# Designing a minibinder for an Austwickia GIY-YIG nuclease family protein

The target is a GIY-YIG nuclease family protein from Austwickia, possibly a single domain of it.

Target sequence: MTGHVGEHPYRGFTPRAGIYSITCQRTGKTYVGCTDHLVGAMNGHRFKLANGMHPNRVMQADYDAYGDTAFDYSIHDEIAAEEYADTSIADLDALRDLWVDQLGLDEGRTY

Starting binder sequence: SEEEEEEIEELIYILFQFEGYRKAAKETLQDFLEEVRSSGSFTEESEKKLKKLRSNLIEITEKFLEALSKLAKGRSPEAREIYEEVAEEFLALI

Predicted starting complex, target first:
């Protein structure tokens, strides 16, 4: 433990960045997100939906109507810390847009 | 060792899971407070939302502490010390 001065184990661990999606299987609508903290972002969505206060009101309405079991969480791209340091990979927004296209989503099918 | 590295990674995963919940709870509370501020009133609906947020936070906190306790059982002295430091930091946050 003394070897961890100034560097707590969870503070020295680099979380995985990437692209994820959340799909309501009853409506077919999908949210595609990018984040530098995949597990945290998906858990954050779960918390807000369960609390009834998710900022995406359409998504919240579907959750209220169909429940948590209707929602499927998927990871599409996961970027390790050593790859994330490269400058081209840091543009997670562009990667998210590519996945929106690859998943065939239009405005009628996105949250 | 490989076993020790795996144990530390499991603990880190649990911490990252909780951090996502904590961040979401903070954002939800901030949004709630702004809603009350802009409306100028604290209604029965506002009280109901606040009670639900508090209840959800307590539940997640209890599950997180239970998970840490289970991971600490039967672990090496070094892994246990890490769990204890993490638990102390977590308790200081709430």
């Amino acid at each position: 433990m003394t070897g961890h001065v100034g560097e707590h184990p969870y503070r020295g661990f680099t979380p995985r960045a990437g692209i994820y999606s959340i799909t309501c299987q009853r409506t077919g609508k999908t949210y595609v997100g990018c984040t530098d903290h995949l597990v945290g972002a998906m858990n954050g969505h779960r918390f807000k939906l369960a609390n009834g206060m998710h900022p995406n009101r359409v998504m919240q309405a579907d959750y209220d109507a169909y429940g948590d079991t209707a929602f499927d969480y998927s990871i599409h791209d996961e970027i390790a810390a050593e790859e994330y340091a490269d400058t081209s990979i840091a543009d997670l927004d562009a990667l998210r847009d590519l996945w929106v296209d690859q998943l065939g989503l239009d405005e009628g099918r996105t949250y | 060792s490989e076993e020790e590295e795996e144990e530390i990674e499991e603990l880190i995963y649990i911490l990252f899971q909780f951090e996502g919940y904590r961040k979401a709870a903070k954002e939800t509370l901030q949004d709630f407070l702004e809603e009350v501020r802009s409306s100028g009133s604290f209604t029965e609906e506002s009280e109901k939302k606040l009670k639900k947020l508090r209840s959800n936070l307590i539940e997640i906190t209890e599950k997180f502490l239970e998970a840490l306790s289970k991971l600490a059982k039967g672990r090496s002295p070094e892994a246990r010390e890490i769990y204890e430091e993490v638990a102390e930091e977590f308790l200081a946050l709430i």

Structures and outcomes here are computed, not measured, with each swap's effect inferred from how a model rates the predicted interface.

## Round 1: G20A+Y21M+A25Q

What do three swaps in the binder's first helix, G20A+Y21M+A25Q, do? Predicted affinity falls sharply, and the starting design remains the parent sequence. In the parent, binder Gly20 grazes target Gly40 and Gly44, Tyr21 lies against target Asn43 and Phe47, and Ala25 meets the same Phe47. The variant cannot be placed reliably. Enlarging two small residues while removing an aromatic ring may spoil a close fit.

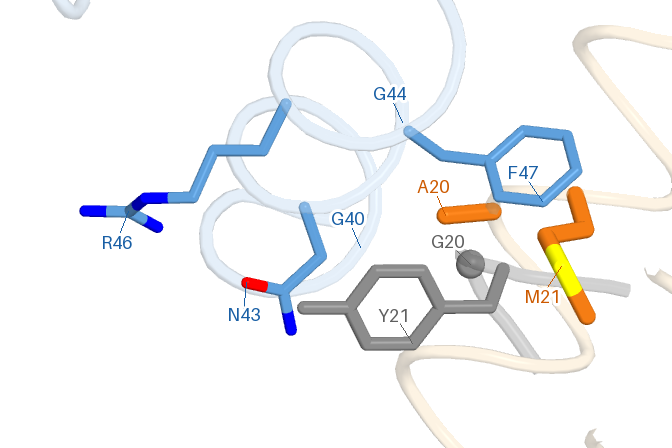
Y21M and G20A near target Gly40, Asn43, Gly44 and Phe47, with old side chains gray, new ones orange and target residues blue. Dashes in these pictures mark polar contacts in a single prediction; the text counts only contacts that most of the models share.

## Round 2: A24T+E89R

How does A24T+E89R fare? It comes out far behind in the prediction and is dropped. Binder Ala24 nestles against target Gly44, Phe47 and Lys48, while Glu89, on the binder's third helix, has no steady contact. The variant's position is uncertain, but branched threonine may be too bulky for a spot that suits a methyl group.

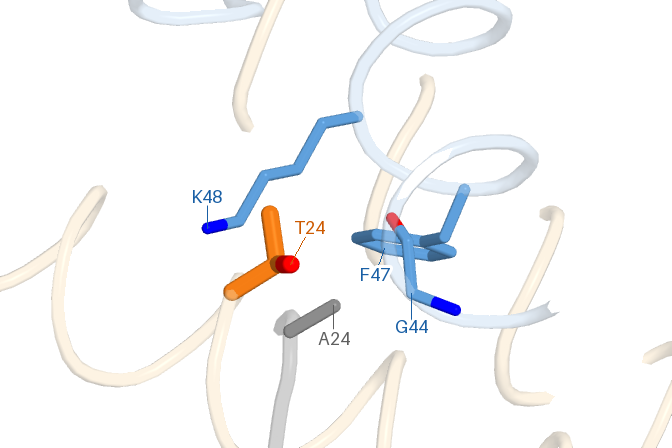
A24T laid onto the parent's pose, beside target Gly44, Phe47 and Lys48.

## Round 3: E9L

Does E9L, early in the first helix, make a difference? Predicted affinity is essentially unchanged, so the parent sequence stays. Binder Glu9 has no steady partner, whereas leucine reaches target Tyr10 and Phe13 and the pose shifts. Leucine suits aromatic neighbours, yet these added contacts bring no net benefit.

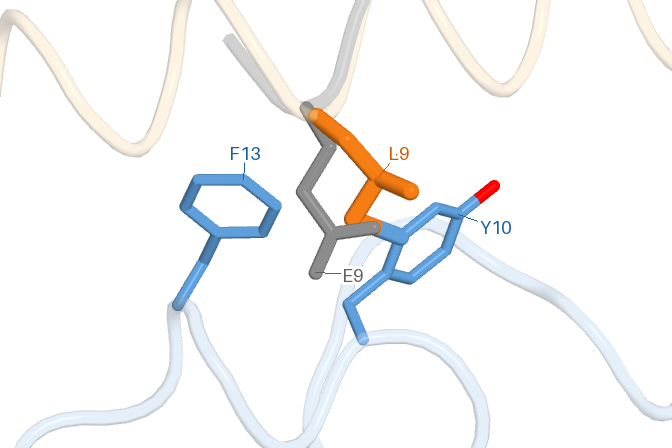
E9L near target Tyr10 and Phe13, with the old binder laid onto the new pose.

## Round 4: L15M+E89R

What about L15M+E89R? This variant is predicted to bind more weakly and is set aside. Binder Leu15 rests on target Tyr10 in the parent, and the variant has no dependable pose. Flexible methionine might cover that ring less well, although the charge reversal at binder position 89, shared with round 2, could also contribute.

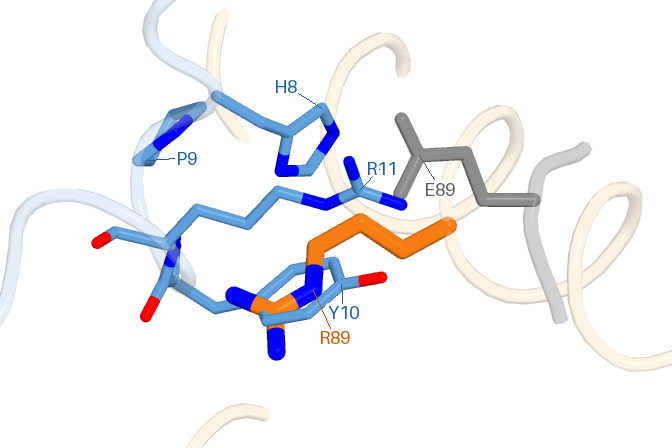
E89R laid onto the parent's pose, with target His8, Pro9, Tyr10 and Arg11.

## Round 5: Q17D+L57F+V86L

What happens with one swap in each helix, Q17D+L57F+V86L? Predicted affinity rises greatly, and this becomes the parent sequence. Binder Asp17 keeps glutamine's contact with target Val39, though the backbone hydrogen bond to target Asn43 is absent in this model. Binder Phe57 only brushes target Phe47, as leucine did, and position 86 still has no steady contact.

The gains appear elsewhere as the pose shifts: binder Glu9 meets target Phe13, Ile12 reaches target Arg11, and Phe16 forms a backbone hydrogen bond to target His37. The swaps may seat the first helix better against the target's loops, but none can take the credit alone.

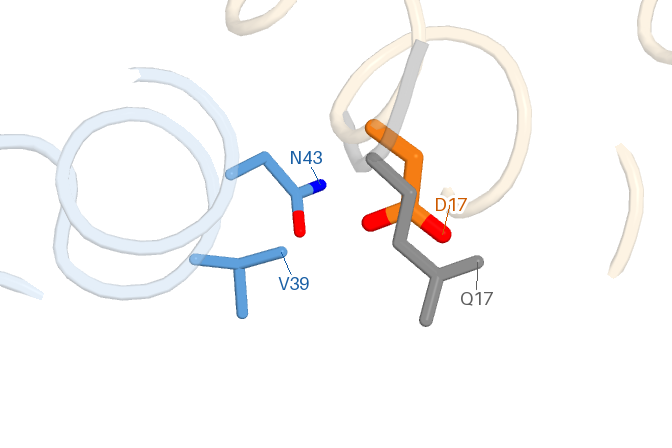
Q17D beside target Val39 and Asn43.

## Round 6: I8L+I58K

Where does I8L+I58K land? It comes out ahead in the prediction, and both swaps carry forward. Binder Leu8 touches target Phe13, which Ile8 did not steadily reach, perhaps because leucine branches farther from the backbone. Position 58, on the binder's second helix, has no steady contact either way. Nearby, binder Phe57 settles against target Phe47, while Lys52 loses a hydrogen bond to the backbone of target Ala50. Better packing on the two target rings could explain the gain.

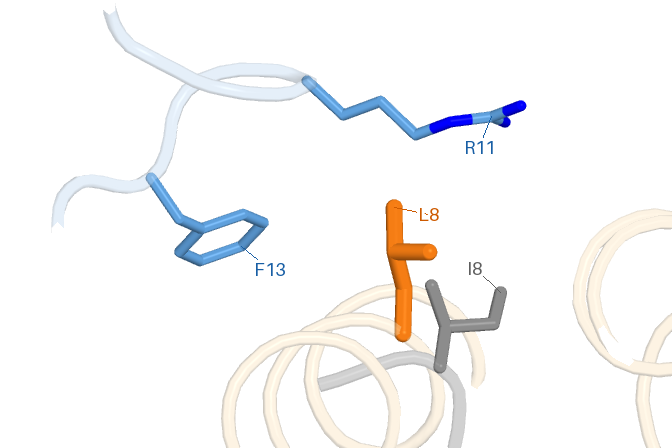
I8L near target Arg11 and Phe13.

## Round 7: I12E+T28L

How does the first helix take I12E+T28L? The pair is far inferior by the score and is discarded. Binder Ile12 lies against target Tyr10, Arg11 and Phe13, and glutamate holds none of these contacts, plausibly because its charge suits the aromatic patch poorly. Binder Thr28 touches only target Met53, while leucine also reaches target Phe47, Lys48 and Asn51. This round cannot separate the two effects.

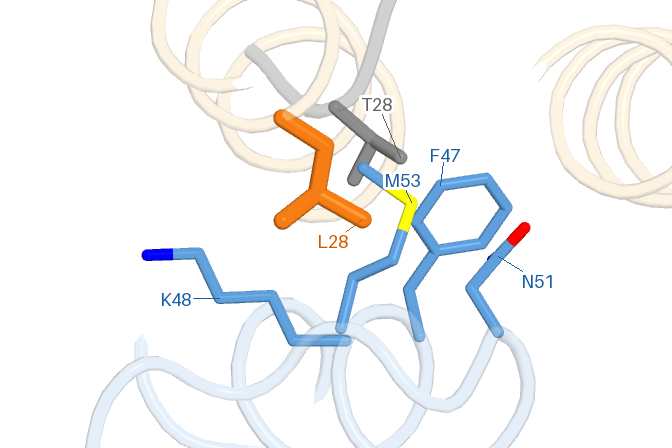
T28L among target Phe47, Lys48, Asn51 and Met53.

## Round 8: E9Q+E78I

What does removing two negative charges with E9Q+E78I do? Predicted affinity falls, and the parent sequence stands. Binder Gln9 loses glutamate's contact with target Phe13, while Ile78 on the third helix gains only a glancing touch of target Arg11. Binder Leu8 and Leu15 also let go of target Phe13 and Tyr10, respectively, suggesting a looser fit along this loop.

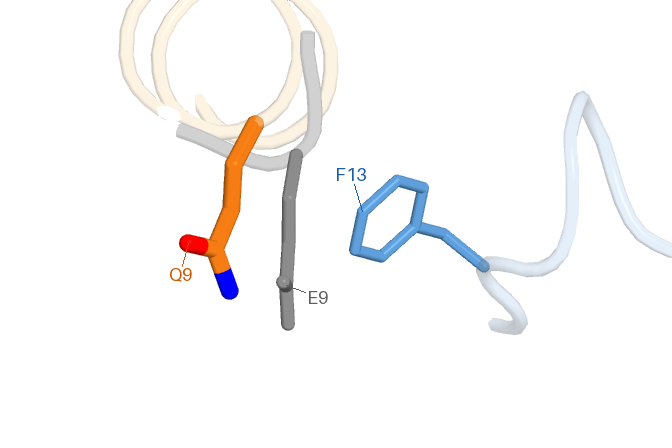
E9Q beside target Phe13.

## Round 9: T28K+K52R+L53I

And T28K+K52R+L53I, spanning the first two helices? It is predicted to bind much more weakly and is not kept. In the parent, binder Thr28 meets target Met53, Lys52 meets target Asn51, and Leu53 touches target Phe47 and Asn51. No reliable arrangement emerges for the variant. A long, charged lysine or a differently branched isoleucine could disturb this largely nonpolar cluster.

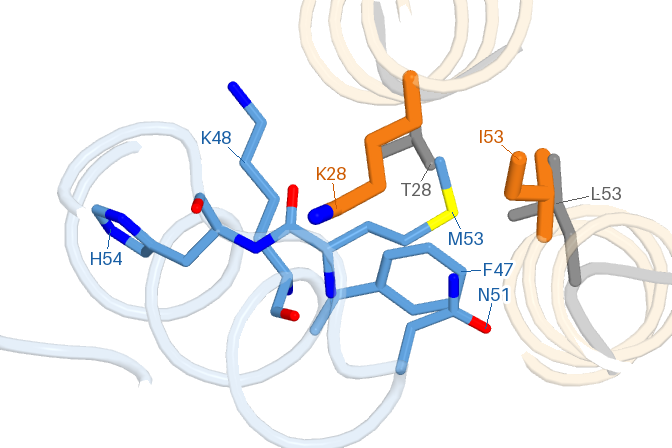
T28K and L53I laid onto the parent's pose, near target Phe47, Lys48, Asn51 and Met53.

## Round 10: E9D+L53Q

How does E9D+L53Q compare? It comes out far behind in the prediction, leaving the parent sequence in place. Aspartate shortens the binder side chain that reaches target Phe13, and glutamine puts a polar amide where binder Leu53 meets target Phe47 and Asn51. Either could weaken packing against a ring, but the variant's pose is too uncertain to tell.

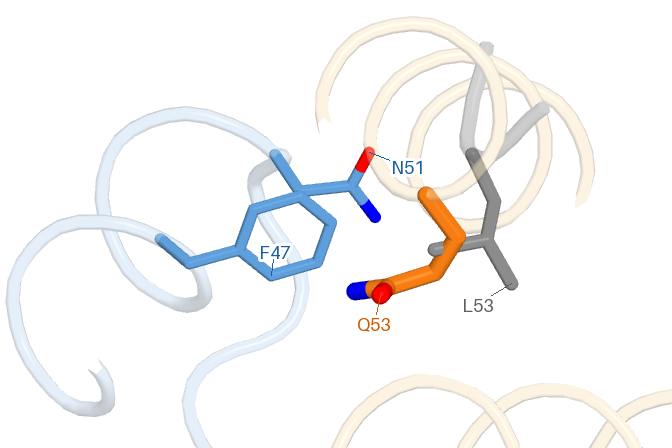
L53Q laid onto the parent's pose, beside target Phe47 and Asn51.

## Round 11: D17S

What does the single swap D17S do? Predicted affinity falls, so aspartate stays. In the current parent, binder Asp17 touches target Val39 and makes a backbone hydrogen bond to target Asn43. Serine keeps the bond but loses Val39. Binder Tyr13 gains contact with target Phe13, while binder Leu8 and Leu15 lose their aromatic partners. Serine may be too small to brace the helix, or the missing charge may matter.

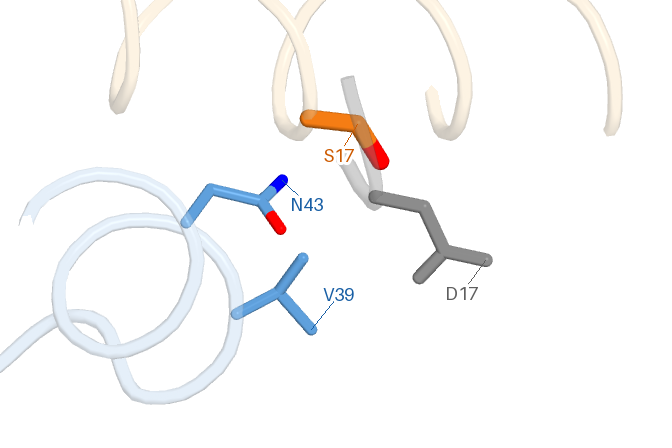
D17S beside target Val39 and Asn43.

## Round 12: F16S

What follows from trading a ring for a hydroxyl with F16S? The variant is inferior by the score and is dropped. Binder Phe16 spreads across target Tyr10, Phe13, Thr14 and Pro15, with a backbone hydrogen bond to target His37. With serine, the pose shifts and the residue merely skims target His37, Val39 and Gly40. A broad aromatic face appears to suit this loop's rings and proline.

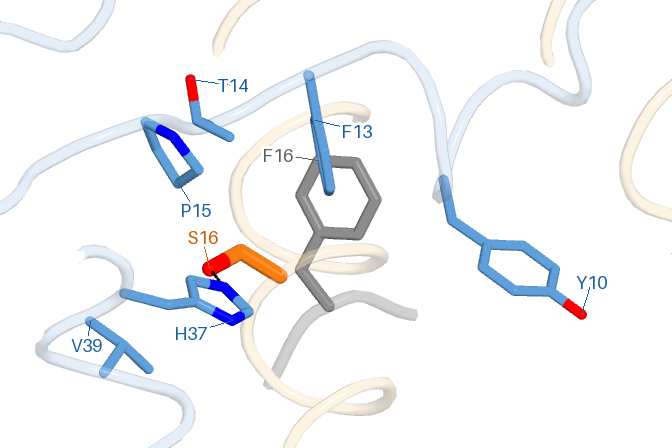
F16S with target Tyr10, Phe13, Thr14, Pro15, His37 and Val39.

## Round 13: Y13R+D17E+I94L

How does Y13R+D17E+I94L turn out? Predicted affinity falls steeply, and none of the swaps is kept. Binder Tyr13 hydrogen-bonds to the backbone of target Thr14, whereas arginine finds no steady partner. Binder Glu17 keeps aspartate's charge but only grazes target Val39 and Asn43, so length may matter here. The binder's last residue has no steady contact in either form. Binder Phe16 also loses its hold on target Thr14 and His37, suggesting that the disturbance spreads.

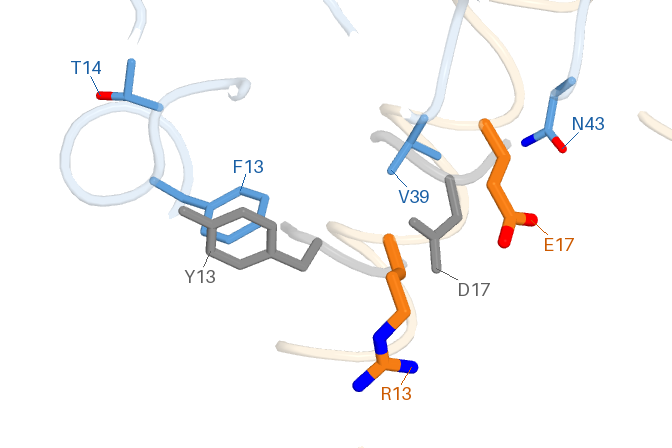
D17E and Y13R near target Phe13, Thr14, Val39 and Asn43.

## Round 14: I12T+I82V

What if two isoleucines shrink, as in I12T+I82V? The result is predicted to bind more weakly and is set aside. Binder Thr12 retains target Phe13 but gives up target Tyr10 and Arg11. On the binder's third helix, Val82 loses isoleucine's contact with that same arginine, and the pose shifts. Both smaller side chains probably offer too little nonpolar surface to the loop, though their shares of the loss are unknown.

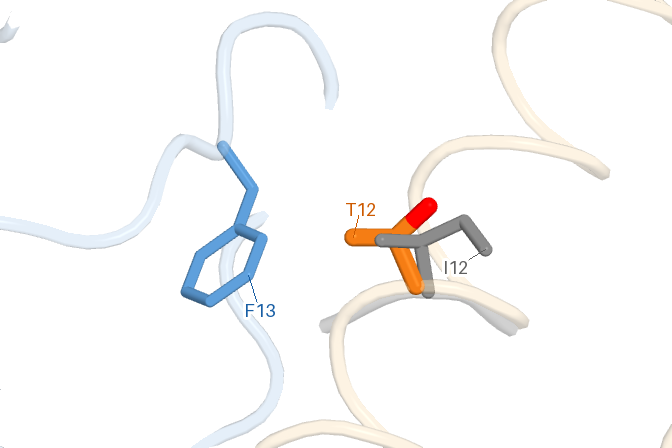
I12T beside target Phe13, with the old binder laid onto the new pose.

## Round 15: L15F+G20M+K52H

What comes of L15F+G20M+K52H? It is far inferior by the score, and the parent sequence holds. Rings replace binder Leu15, which touches target Tyr10, and binder Lys52, which touches target Asn51. Methionine replaces binder Gly20 opposite target Gly40 and Gly44. Facing glycines let helices approach closely, so crowding is a plausible cause, but the variant yields no trustworthy pose to confirm it.

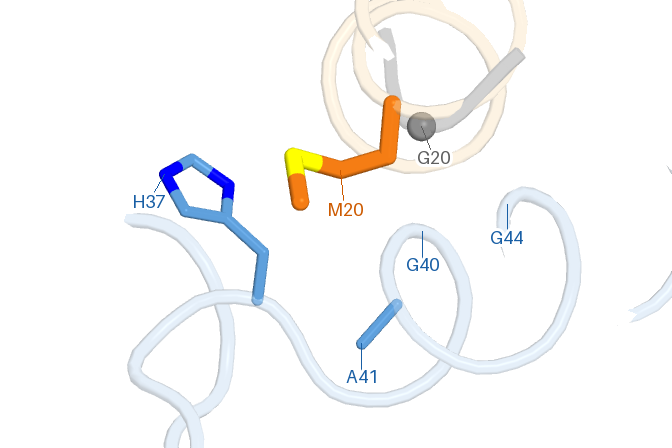
G20M near target His37, Gly40, Ala41 and Gly44.

## Round 16: Y21K+T28L+E78A

How does Y21K+T28L+E78A perform? It is predicted to bind far more weakly and is discarded. Binder Tyr21 lies against target Phe47 and Asn43 and hydrogen-bonds to the latter, a double role that flexible lysine may struggle to fill. Binder position 28 again grows beside target Met53, while binder Glu78 has no steady contact to lose. The variant cannot be positioned with confidence, so the cause stays open.

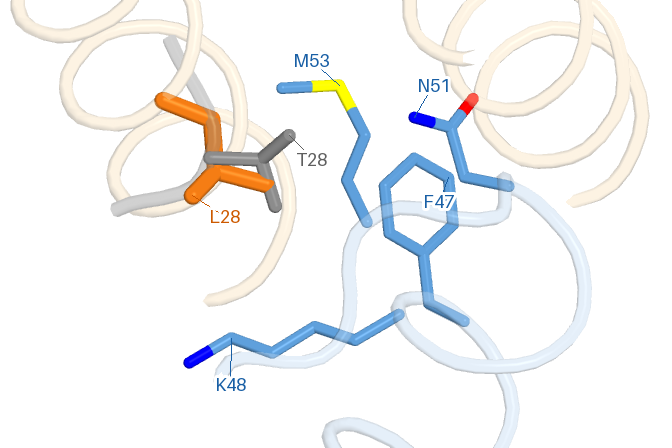
T28L laid onto the parent's pose, among target Phe47, Lys48, Asn51 and Met53.

## Round 17: A25P+K52N+I82V

What is the effect of A25P+K52N+I82V? Predicted affinity falls a long way, and the parent sequence is retained. Binder Ala25, Lys52 and Ile82 touch target Phe47, Asn51 and Arg11, respectively, and the variant has no settled pose. Proline is a natural suspect because it interrupts a helix's backbone hydrogen bonds, although the two shortened side chains may contribute.

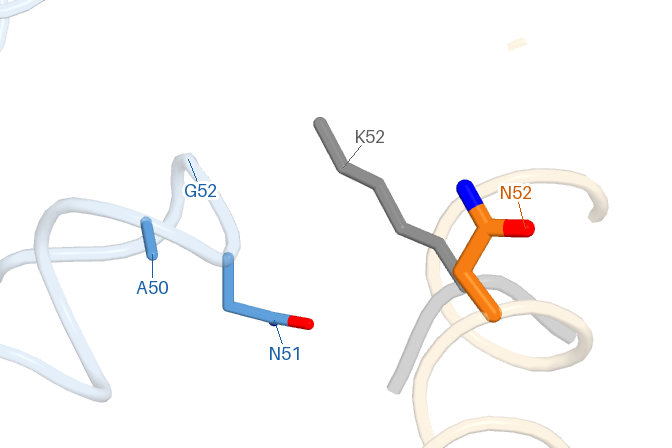
K52N laid onto the parent's pose, near target Ala50, Asn51 and Gly52.

## Round 18: T28L

What does T28L do by itself? It comes out far behind in the prediction, so threonine stays. Binder Leu28 adds target Phe47, Lys48 and Asn51 to threonine's contact with Met53. Farther back along the helix, however, binder Tyr13 and Phe16 lose target Thr14, and binder Leu15 loses target Tyr10. The extra bulk may lever the helix away from that loop. This swap could by itself account for rounds 7 and 16, so those outcomes say little about I12E or Y21K.

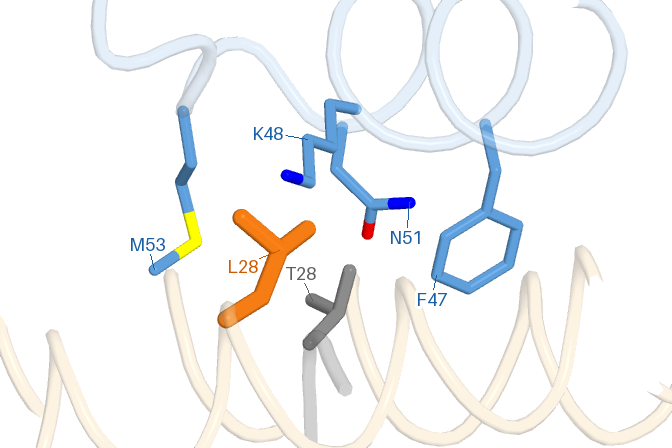
T28L beside target Phe47, Lys48, Asn51 and Met53.

## Round 19: F32I

How does F32I, one helical turn farther along, fare? It is predicted to bind more tightly and becomes the parent sequence. Binder Phe32 hardly reaches target Met53, whereas isoleucine sits against it, though binder Leu53 loses contact with target Asn51. A compact aliphatic side chain may fit the methionine better than a flat ring does.

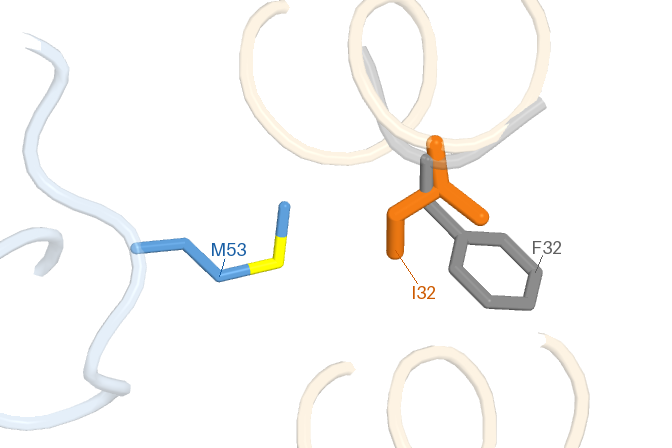
F32I beside target Met53.

## The final design: I8L+Q17D+F32I+L57F+I58K+V86L

The best design combines the swaps from rounds 5, 6 and 19. It is far superior to the start by the score, and its interface is predicted with confidence.

Final binder sequence: SEEEEEELEELIYILFDFEGYRKAAKETLQDILEEVRSSGSFTEESEKKLKKLRSNFKEITEKFLEALSKLAKGRSPEAREIYEELAEEFLALI

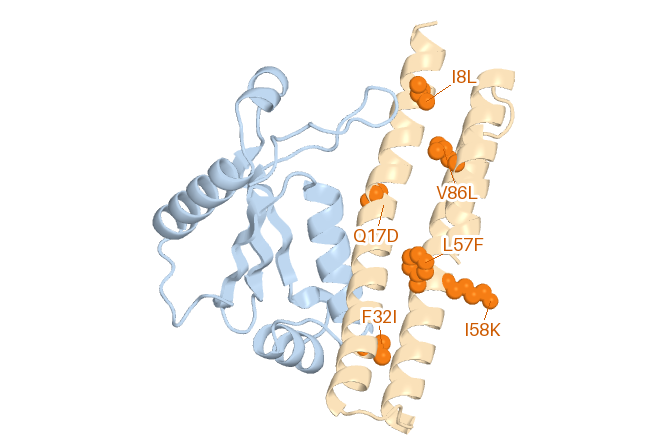
The whole final complex, with the target pale blue, the binder pale orange and side chains that differ from the start as orange spheres.

## What this target wants from a binder

The predictions favor a first helix that covers two patches at once. At the target loop bearing Tyr10, Phe13 and Pro15, they favor aliphatic binder residues, Leu8 and Ile12, and the aromatic Phe16. Binder Asp17, against target Val39 and Asn43, does better than serine.

At target Phe47, the favored design supplies a largely nonpolar cradle of binder Tyr21, Ala24, Ala25, Leu53, Phe57 and Ile60. Target Met53 is best served by modest Thr28 and aliphatic Ile32 on the binder. Polar contacts complete the modelled interface: binder Tyr21 hydrogen-bonds to target Asn43, binder Lys52 and Asn56 do so to target Asn51, and binder Glu27 and Glu85 form salt bridges with target Lys48 and Arg11, respectively. None of these bonds is tested in isolation.

Single swaps argue against serine at binder positions 16 and 17, and most strongly against leucine at 28. Combined swaps suggest, less firmly, keeping binder positions 20, 24 and 25 small, keeping 12 and 53 nonpolar, and avoiding proline within the helix. The predictions favor side chains sized to keep both patches engaged over those that add contacts at one and lose them at the other.